Mutating a nanobody against a bacterial DUF433 protein

The target was a DUF433 domain-containing protein from bacteria.

Target sequence: MTTIAVNAAGWSREERELIPADSPLAQYISVNPGRMSGEPCFRGTRVPVQTLFDHLASGDGLVAFLAGFPNVTREVAVGVIELASRGMLEGLRRL

Starting nanobody (VHH), numbered sequentially along the chain: QVQLVESGGGSAQPGGSLRLSCAVSGSNFSIYQMGWFRQAPGKQRELVARIYSDDGSTNYADSVKGRFTISRDNGWNTVYLQSNSLKPEDSAVYYCNVFVYDRSSGLYRLYWGQGTQVTVSS

A model of the two together, with the target as the first chain:
């Protein structure tokens, strides 16, 4: 029963993309306060990025994810997995 | 936990119509998207139609545009697919699904129904 409405407090950037165009994330991910309450989604979709990782963690896997969300290509999904892995591992290697 | 039950499948003549229904039950979730997919023998499951809960917008496969209409009741307890001007190539098992956020686990989940057969005579 909770509304999923966009913040109506006079936000001037409800349809505004928050991911900088020069970010390596820009080809894969979009963050817009007017969509899914600002949840990071695969670019051009309303599919939260978390959904991919929830499928992987639950054992459903990448194939099931792609079958359920055909507006996310394998290339984009794999690209996000690789970026997440690299970001985490680069951080740890600097310890 | 979400349960889905499809109904309304069956046989049709070319040019005929069928109305598919998918009843959704369960608790502690927010629905973001409902959809219909279909799978013919030897083919991959493909999107037919989906509807978004936030603004009610819809998407259709090109092969069904103008012939099929997805809709839902006000409470999002049932999603429908009105399938008009049926063709033999529409023959498939039709599956509904619902994309939710499970509030108790914090996970996004995609639930599928059991499927209902649609057969359009050639």
């Amino acid at each position: 029963m909770t509304t999923i409405a966009v913040n109506a407090a006079g936000w001037s950037r409800e349809e505004r993309e928050l991911i900088p165009a020069d970010s390596p994330l820009a080809q894969y991910i979009s963050v817009n306060p007017g969509r899914m309450s600002g949840e990071p989604c695969f670019r051009g979709t309303r599919v939260p990025v978390q959904t991919l990782f929830d499928h992987l963690a639950s054992g459903d896997g990448l194939v099931a994810f792609l079958a359920g969300f055909p507006n996310v290509t394998r290339e984009v999904a794999v690209g996000v997995i690789e970026l997440a892995s690299r970001g985490m591992l680069e951080g740890l290697r600097r310890l | 936990q979400v349960q889905l039950v499809e109904s309304g499948g069956g046989s049709a003549q070319p040019g005929g119509s069928l109305r598919l229904s998918c009843a959704v039950s369960g608790s502690n979730f927010s629905i973001y998207q409902m959809g219909w997919f279909r799978q013919a023998p030897g083919k991959q499951r493909e999107l037919v139609a989906r509807i978004y809960s936030d603004d009610g917008s819809t998407n259709y496969a090109d092969s069904v545009k103008g012939r099929f209409t997805i809709s839902r009741d006000n409470g999002w307890n049932t999603v429908y697919l009105q399938s008009n001007s049926l063709k033999p190539e529409d023959s498939a098992v039709y599956y509904c699904n619902v994309f939710v956020y499970d509030r108790s686990s914090g996970l996004y989940r995609l639930y599928w129904g059991q499927g209902t057969q649609v057969t359009v005579s050639s």

All structures were computer models, and every effect on binding was predicted from them rather than measured.

Trial 1 made F99N in the binder's CDR3. Following this mutation, the complex was predicted to be far less stable. Phe99 had rested against the target's Pro48, Thr51 and Phe69, whereas the Asn99 variant could not be placed reliably. A small polar amide probably suited this largely nonpolar patch poorly. The starting design remained the incumbent.

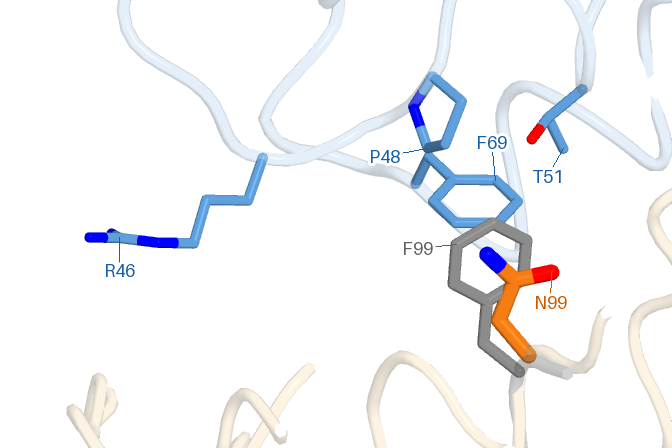
F99N beside the target's Arg46, Pro48, Thr51 and Phe69, with the old side chain gray, the new one orange and target residues blue. In every panel, a dashed line is a polar contact in that particular model; the text goes by what most predictions agree on, which may be fewer bonds.

Trial 2 combined S53N, D54N and S57F in CDR2. The variant seemed, in the model, to bind much less strongly than the incumbent, and its position was uncertain. The binder's Ser53 had made no steady contact, but its Asp54 had formed a salt bridge, and its Ser57 a hydrogen bond, with the target's Arg46. Removing both the charge and the hydroxyl may have been costly, though the three effects could not be separated.

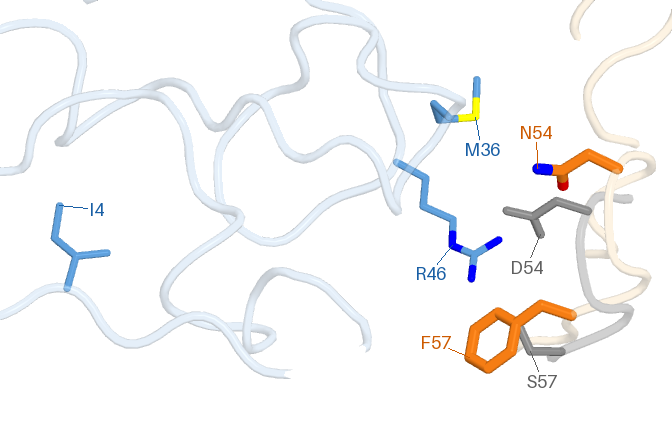
D54N and S57F with the target's Ile4, Met36 and Arg46.

Trial 3 introduced Q33W in CDR1, Y52W in CDR2 and Y108T in CDR3. The predicted consequence was greatly weakened binding. The binder's Trp33 leaned on the target's Phe69, which Gln33 had only grazed, and Trp52 kept the packing against the target's Arg46. The binder's Tyr108 had spanned the target's Glu39, Pro48, Gln50 and Thr51. The shorter Thr108 hydrogen-bonded to the target's Thr51 and Asp54 but packed only against Thr51. That lost coverage was a plausible, unisolated cause.

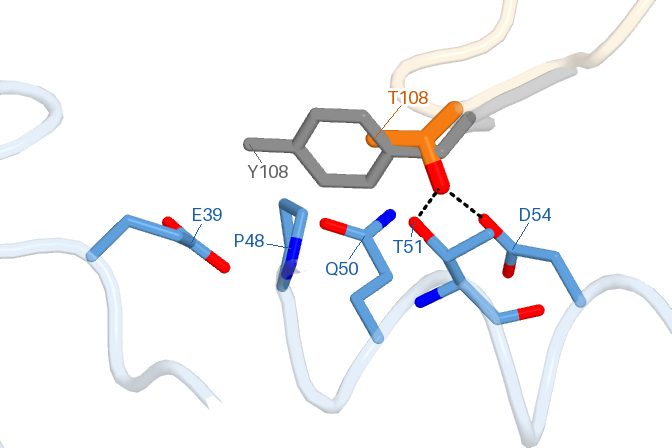
Y108T with the target's Glu39, Pro48, Gln50, Thr51 and Asp54.

Trial 4 paired Y32V and Q33M in CDR1 with R50Y in CDR2. Under these mutations, computed binding was essentially unaffected. The binder's Val32 still touched the target's Met36, suggesting that a ring was unnecessary there, and Met33 settled against the target's Phe69. The binder's Arg50 had brushed the target's Pro70 and Asn71, while Tyr50 brushed only Asn71. The incumbent stayed.

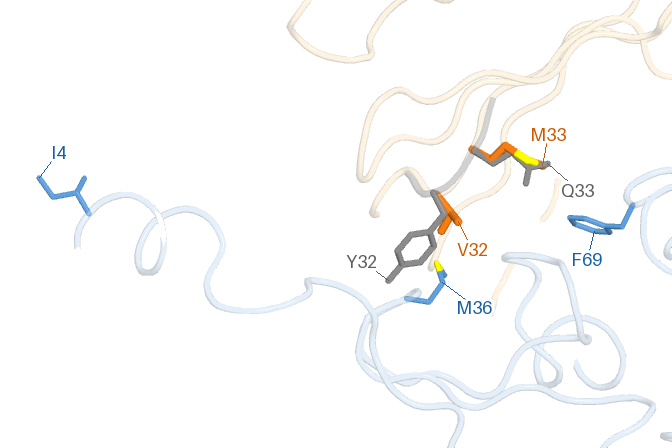
Y32V and Q33M with the target's Ile4, Met36 and Phe69.

Trial 5 made F99R, L107K and Y108T, all in CDR3. Following these mutations, the modelled complex was far less stable, with no dependable binding arrangement. The binder's Leu107 had lain against the target's Asp54, and Phe99 and Tyr108 had together covered the target's Pro48 and Thr51. Putting a charge on that patch while shortening its other cover probably hurt, but no single mutation could be blamed.

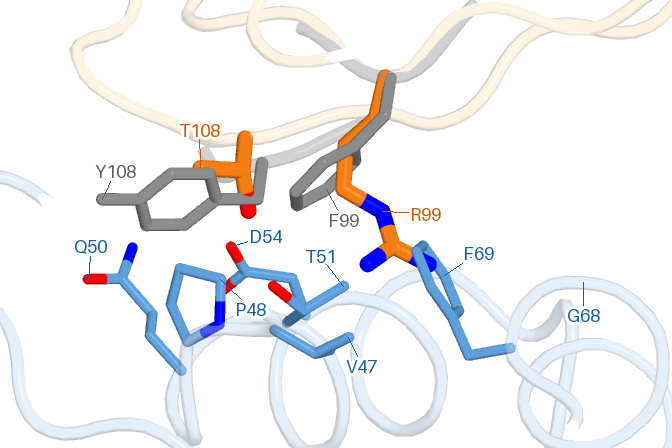
Y108T and F99R, laid onto the earlier design's pose, with target residues including Pro48, Gln50, Thr51, Asp54 and Phe69.

Trial 6 made F99L alone. This variant appeared, by prediction, to bind more strongly than the incumbent and replaced it. Leu99 kept the contact with the target's Phe69 but gave up Pro48 and Thr51. Elsewhere, the binder's Arg50 gained a hydrogen bond to the backbone of the target's Gly68, and the binder's Asp54 gained packing and a hydrogen bond with the target's Met36, the latter to its backbone. The binder's Ser57 lost its hydrogen bond to Arg46, and Leu110 came away from Gly68. A smaller side chain that was still hydrophobic may have let the surrounding residues seat better.

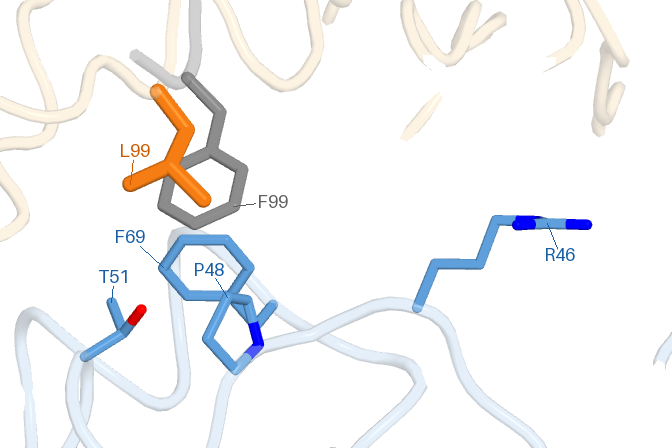
F99L with the target's Arg46, Pro48, Thr51 and Phe69.

Trial 7 made Y32W in CDR1. The computed consequence was preserved binding. The larger ring kept the packing on the target's Met36 and also reached Glu39, but the extra contact brought no evident benefit, and the mutation was not kept.

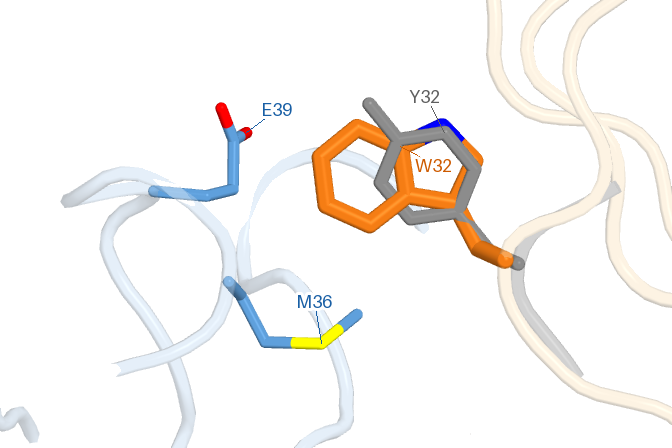
Y32W with the target's Met36 and Glu39.

Trial 8 made Y108H in CDR3. Under this mutation, predicted binding was much worse. In the incumbent, the binder's Tyr108 both packed against and hydrogen-bonded to the target's Glu39. His108 lost these contacts, though it kept those with the target's Pro48, Gln50 and Thr51 and the backbone hydrogen bond to the target's Asp54. A new hydrogen bond to Thr51, and packing of the binder's Leu99 on that same residue, did not compensate. The smaller, more polar ring may have been a poorer cover for this surface.

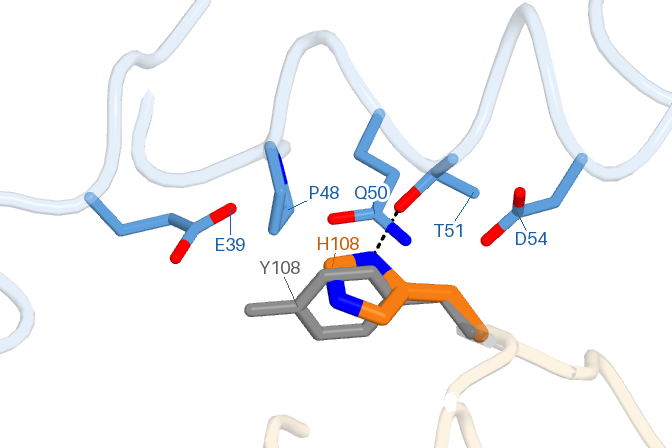
Y108H with the target's Glu39, Pro48, Gln50, Thr51 and Asp54.

Trial 9 made L107K in CDR3. Following this mutation, the complex was predicted to be more stable, and the variant became the incumbent. Like the leucine, Lys107 packed against the target's Asp54 on a helix. No salt bridge appeared, so the contacts did not explain the gain, although a positive charge near that carboxylate could have helped. The result also suggested that L107K had not caused the loss in trial 5.

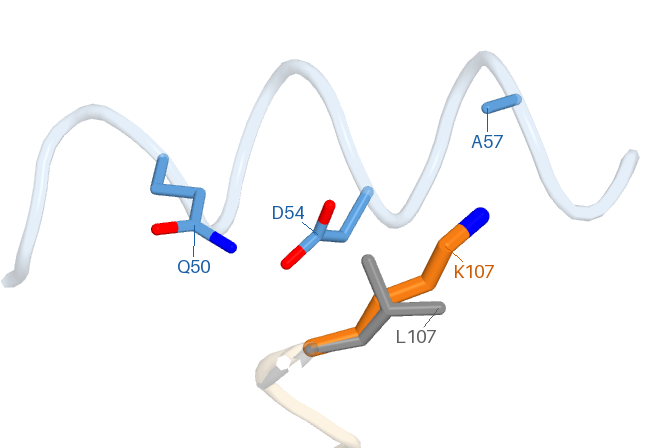
L107K with the target's Gln50, Asp54 and Ala57.

Trial 10 made G106M in CDR3. The variant seemed, in the model, to bind about as strongly as the incumbent. Binder position 106 hydrogen-bonded to the target's Gln50 through its backbone with either residue, and the methionine side chain found no partner. Glycine was retained.

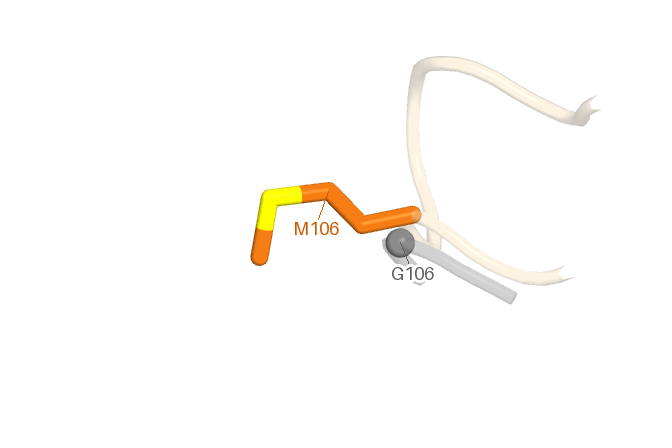
G106M, with no target residue close enough to be drawn.

Trial 11 combined S57D in CDR2 with Y108T and L110Y in CDR3. The predicted consequence was sharply weakened binding. The binder's Asp57 formed a salt bridge with the target's Arg46, and Tyr110 added the target's Thr51 to its contact with Phe69. Thr108, however, held only the target's Glu39, and the nanobody shifted. The binder's Gln33 now hydrogen-bonded to the Arg46 backbone and its Arg109 paired with the target's Asp54, while the binder's Phe37 left the target's Pro70 and the binder's Asp54 left Met36. The new polar contacts apparently could not replace the original fit.

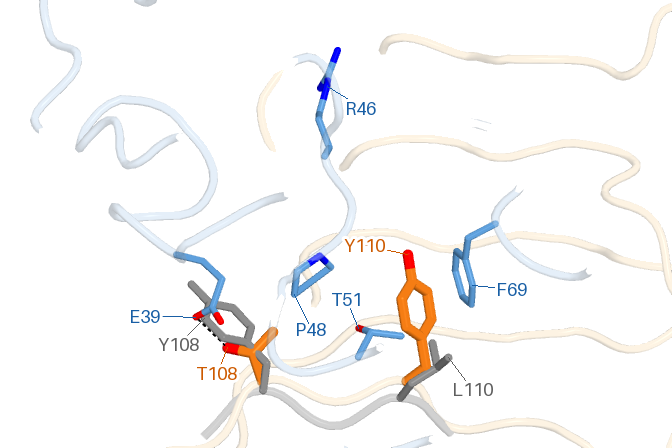
Y108T and L110Y, with the old binder laid onto the new pose, beside the target's Glu39, Arg46, Pro48, Thr51 and Phe69.

Trial 12 introduced Y52R and D54Q in CDR2 and L110F in CDR3. Under these mutations, computed binding was far worse, and the model found no convincing placement. The binder's Tyr52 and Asp54 had both engaged the target's Arg46, and Leu110 had touched the target's Phe69. Adding a positive charge beside Arg46 while removing a negative one was probably unfavorable, though the phenylalanine might also have contributed.

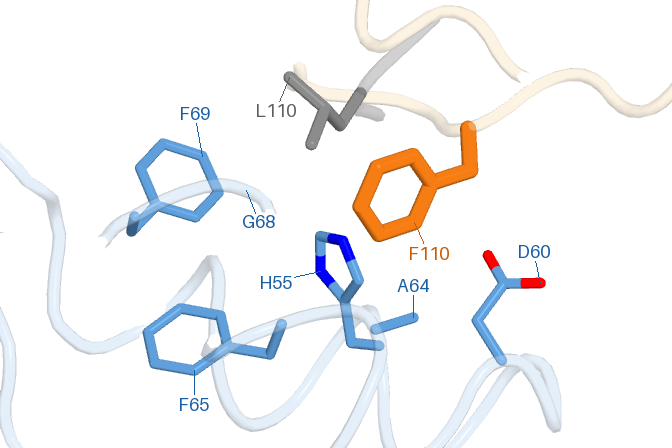
L110F with target residues including His55, Phe65, Gly68 and Phe69.

Trial 13 made Y52W and S57G in CDR2 and Y108M in CDR3. Following these mutations, the modelled complex was about equally stable, and the incumbent stayed. The binder's Trp52 packed on the target's Val47 as well as Arg46, Gly57 gave up only a faint contact, and Tyr32 gained the target's Pro48. Met108 lost the target's Glu39 but kept Pro48, Gln50, Thr51 and the backbone hydrogen bond. Since His108 had also lost Glu39, that loss alone seemed not to be decisive. Methionine's nonpolar bulk may have served better, or the other mutations may have offset a cost.

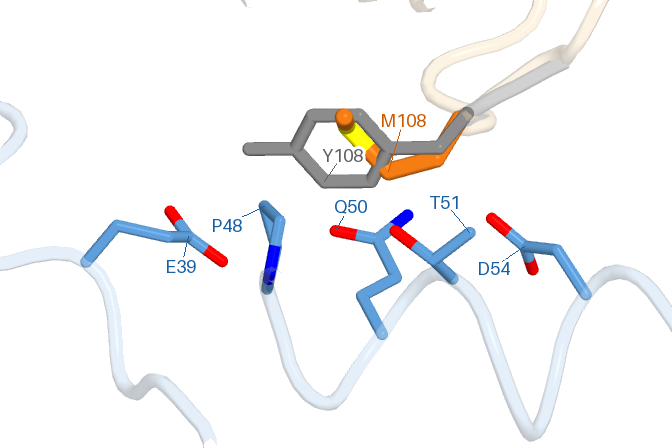
Y108M with the target's Glu39, Pro48, Gln50, Thr51 and Asp54.

Trial 14 combined Y32I and Q33S in CDR1 with R109K in CDR3. The variant appeared, by prediction, to bind more strongly than the incumbent, and all three mutations were carried forward. The binder's Ile32 kept the nonpolar contact with the target's Met36, while Ser33 dropped the glutamine's marginal contacts with the target's Arg46 and Phe69. Binder position 109 made no steady contact before or after. The contacts did not account for the gain, and no one mutation could be credited.

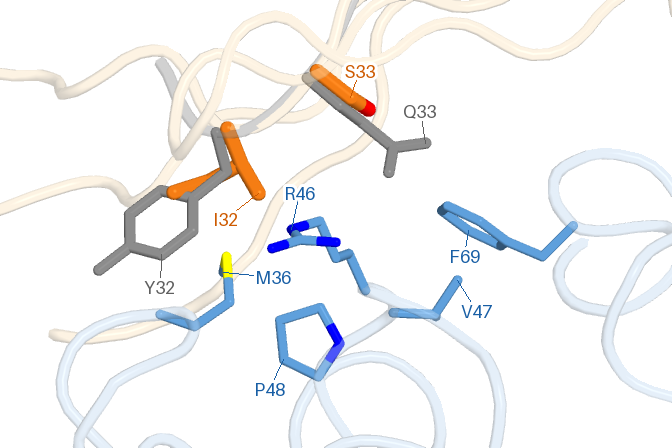
Y32I and Q33S with the target's Met36, Arg46, Val47, Pro48 and Phe69.

Trial 15 made L99K in CDR3. The predicted consequence was severely weakened binding. Leu99 had sat against the target's Phe69, and the lysine variant had no trustworthy pose. Together with the asparagine and arginine variants, this suggested that the site rejected polar or charged groups, presumably because burying them was costly.

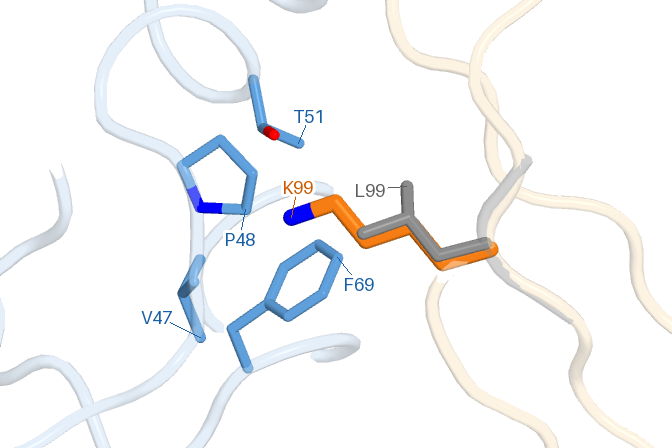
L99K, laid onto the earlier design's pose, with the target's Val47, Pro48, Thr51 and Phe69.

Trial 16 made S57D alone in CDR2. Under this mutation, computed binding was largely unaffected, and serine stayed. Asp57 turned a glancing contact with the target's Arg46 into a salt bridge. The binder's Asp54 and Asp55 already paired with that arginine, so another carboxylate may have had little to add.

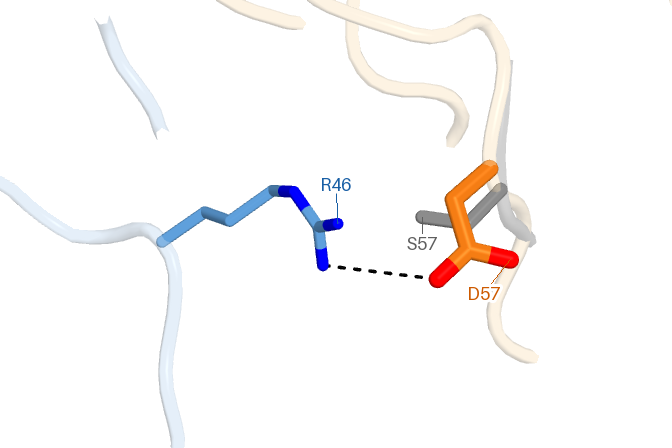
S57D with the target's Arg46.

Trial 17 joined D54Q in CDR2 to G106E and L110I in CDR3. Following these mutations, the complex was predicted to be far less stable. The binder's Gln54 kept the hydrogen bond to the backbone of the target's Met36 but lost the packing on Met36 and Arg46 and the salt bridge. The binder's Ser57 regained its hydrogen bond to Arg46, Glu106 kept the backbone bond to the target's Gln50, and Ile110 reached the target's His55 and Gly68 as well as Phe69. The lost salt bridge was a likely cause, although position 54 was never mutated alone.

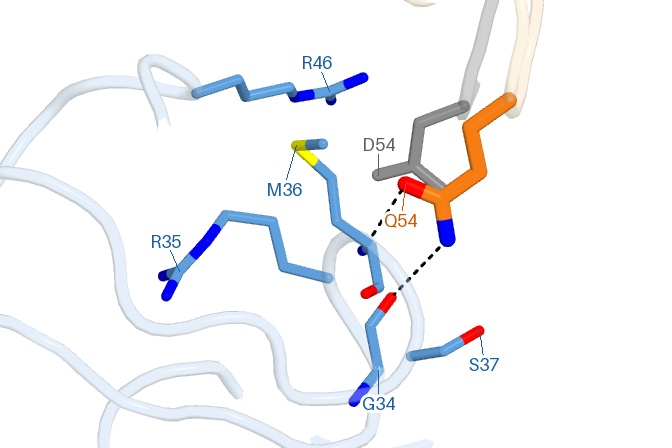
D54Q with the target's Gly34, Arg35, Met36, Ser37 and Arg46.

The best design overall came from trial 14 and carried Y32I, Q33S, F99L, L107K and R109K. It was predicted to bind far better than the starting nanobody, with a confidently modelled interface.

Final sequence: QVQLVESGGGSAQPGGSLRLSCAVSGSNFSIISMGWFRQAPGKQRELVARIYSDDGSTNYADSVKGRFTISRDNGWNTVYLQSNSLKPEDSAVYYCNVLVYDRSSGKYKLYWGQGTQVTVSS

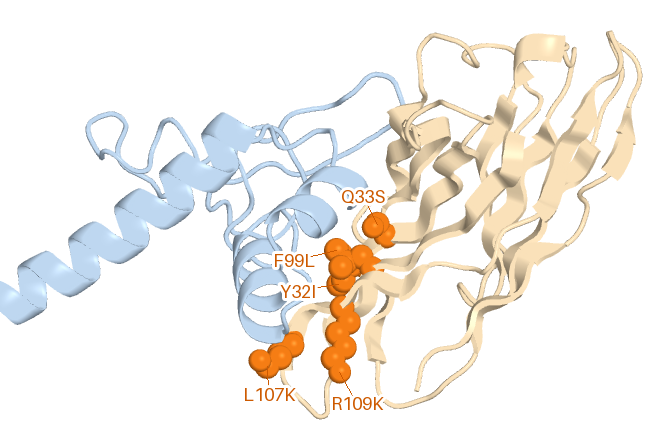
The whole final complex, with the target pale blue, the binder pale orange and the side chains that differ from the start as orange spheres.

For this target, the predictions favored a hydrophobic residue at binder position 99 against the target's Phe69, with leucine preferred to phenylalanine. At binder position 108 they favored a long, largely nonpolar side chain across the target's Pro48, Gln50 and Thr51. Tyrosine also reached Glu39, and methionine was tolerated alongside other mutations. Lysine was preferred to leucine at binder position 107, beside the target's Asp54.

The target's Arg46 was held by the binder's Asp54 and Asp55 and an aromatic ring at position 52, while binder position 32 accepted hydrophobic side chains of varied size against Met36. The target's Gly68 to Pro70 stretch was covered by the binder's Arg50 and Leu110 and by framework residues Phe37, Leu47 and Trp112, the last three never varied.

The predictions argued against polar or charged residues at binder position 99 and histidine at 108. Less certainly, because these came only in combinations, they argued against threonine at 108 and against removing the charge at binder position 54. Extra contacts at binder positions 32 and 57 were not in themselves enough to improve predicted binding.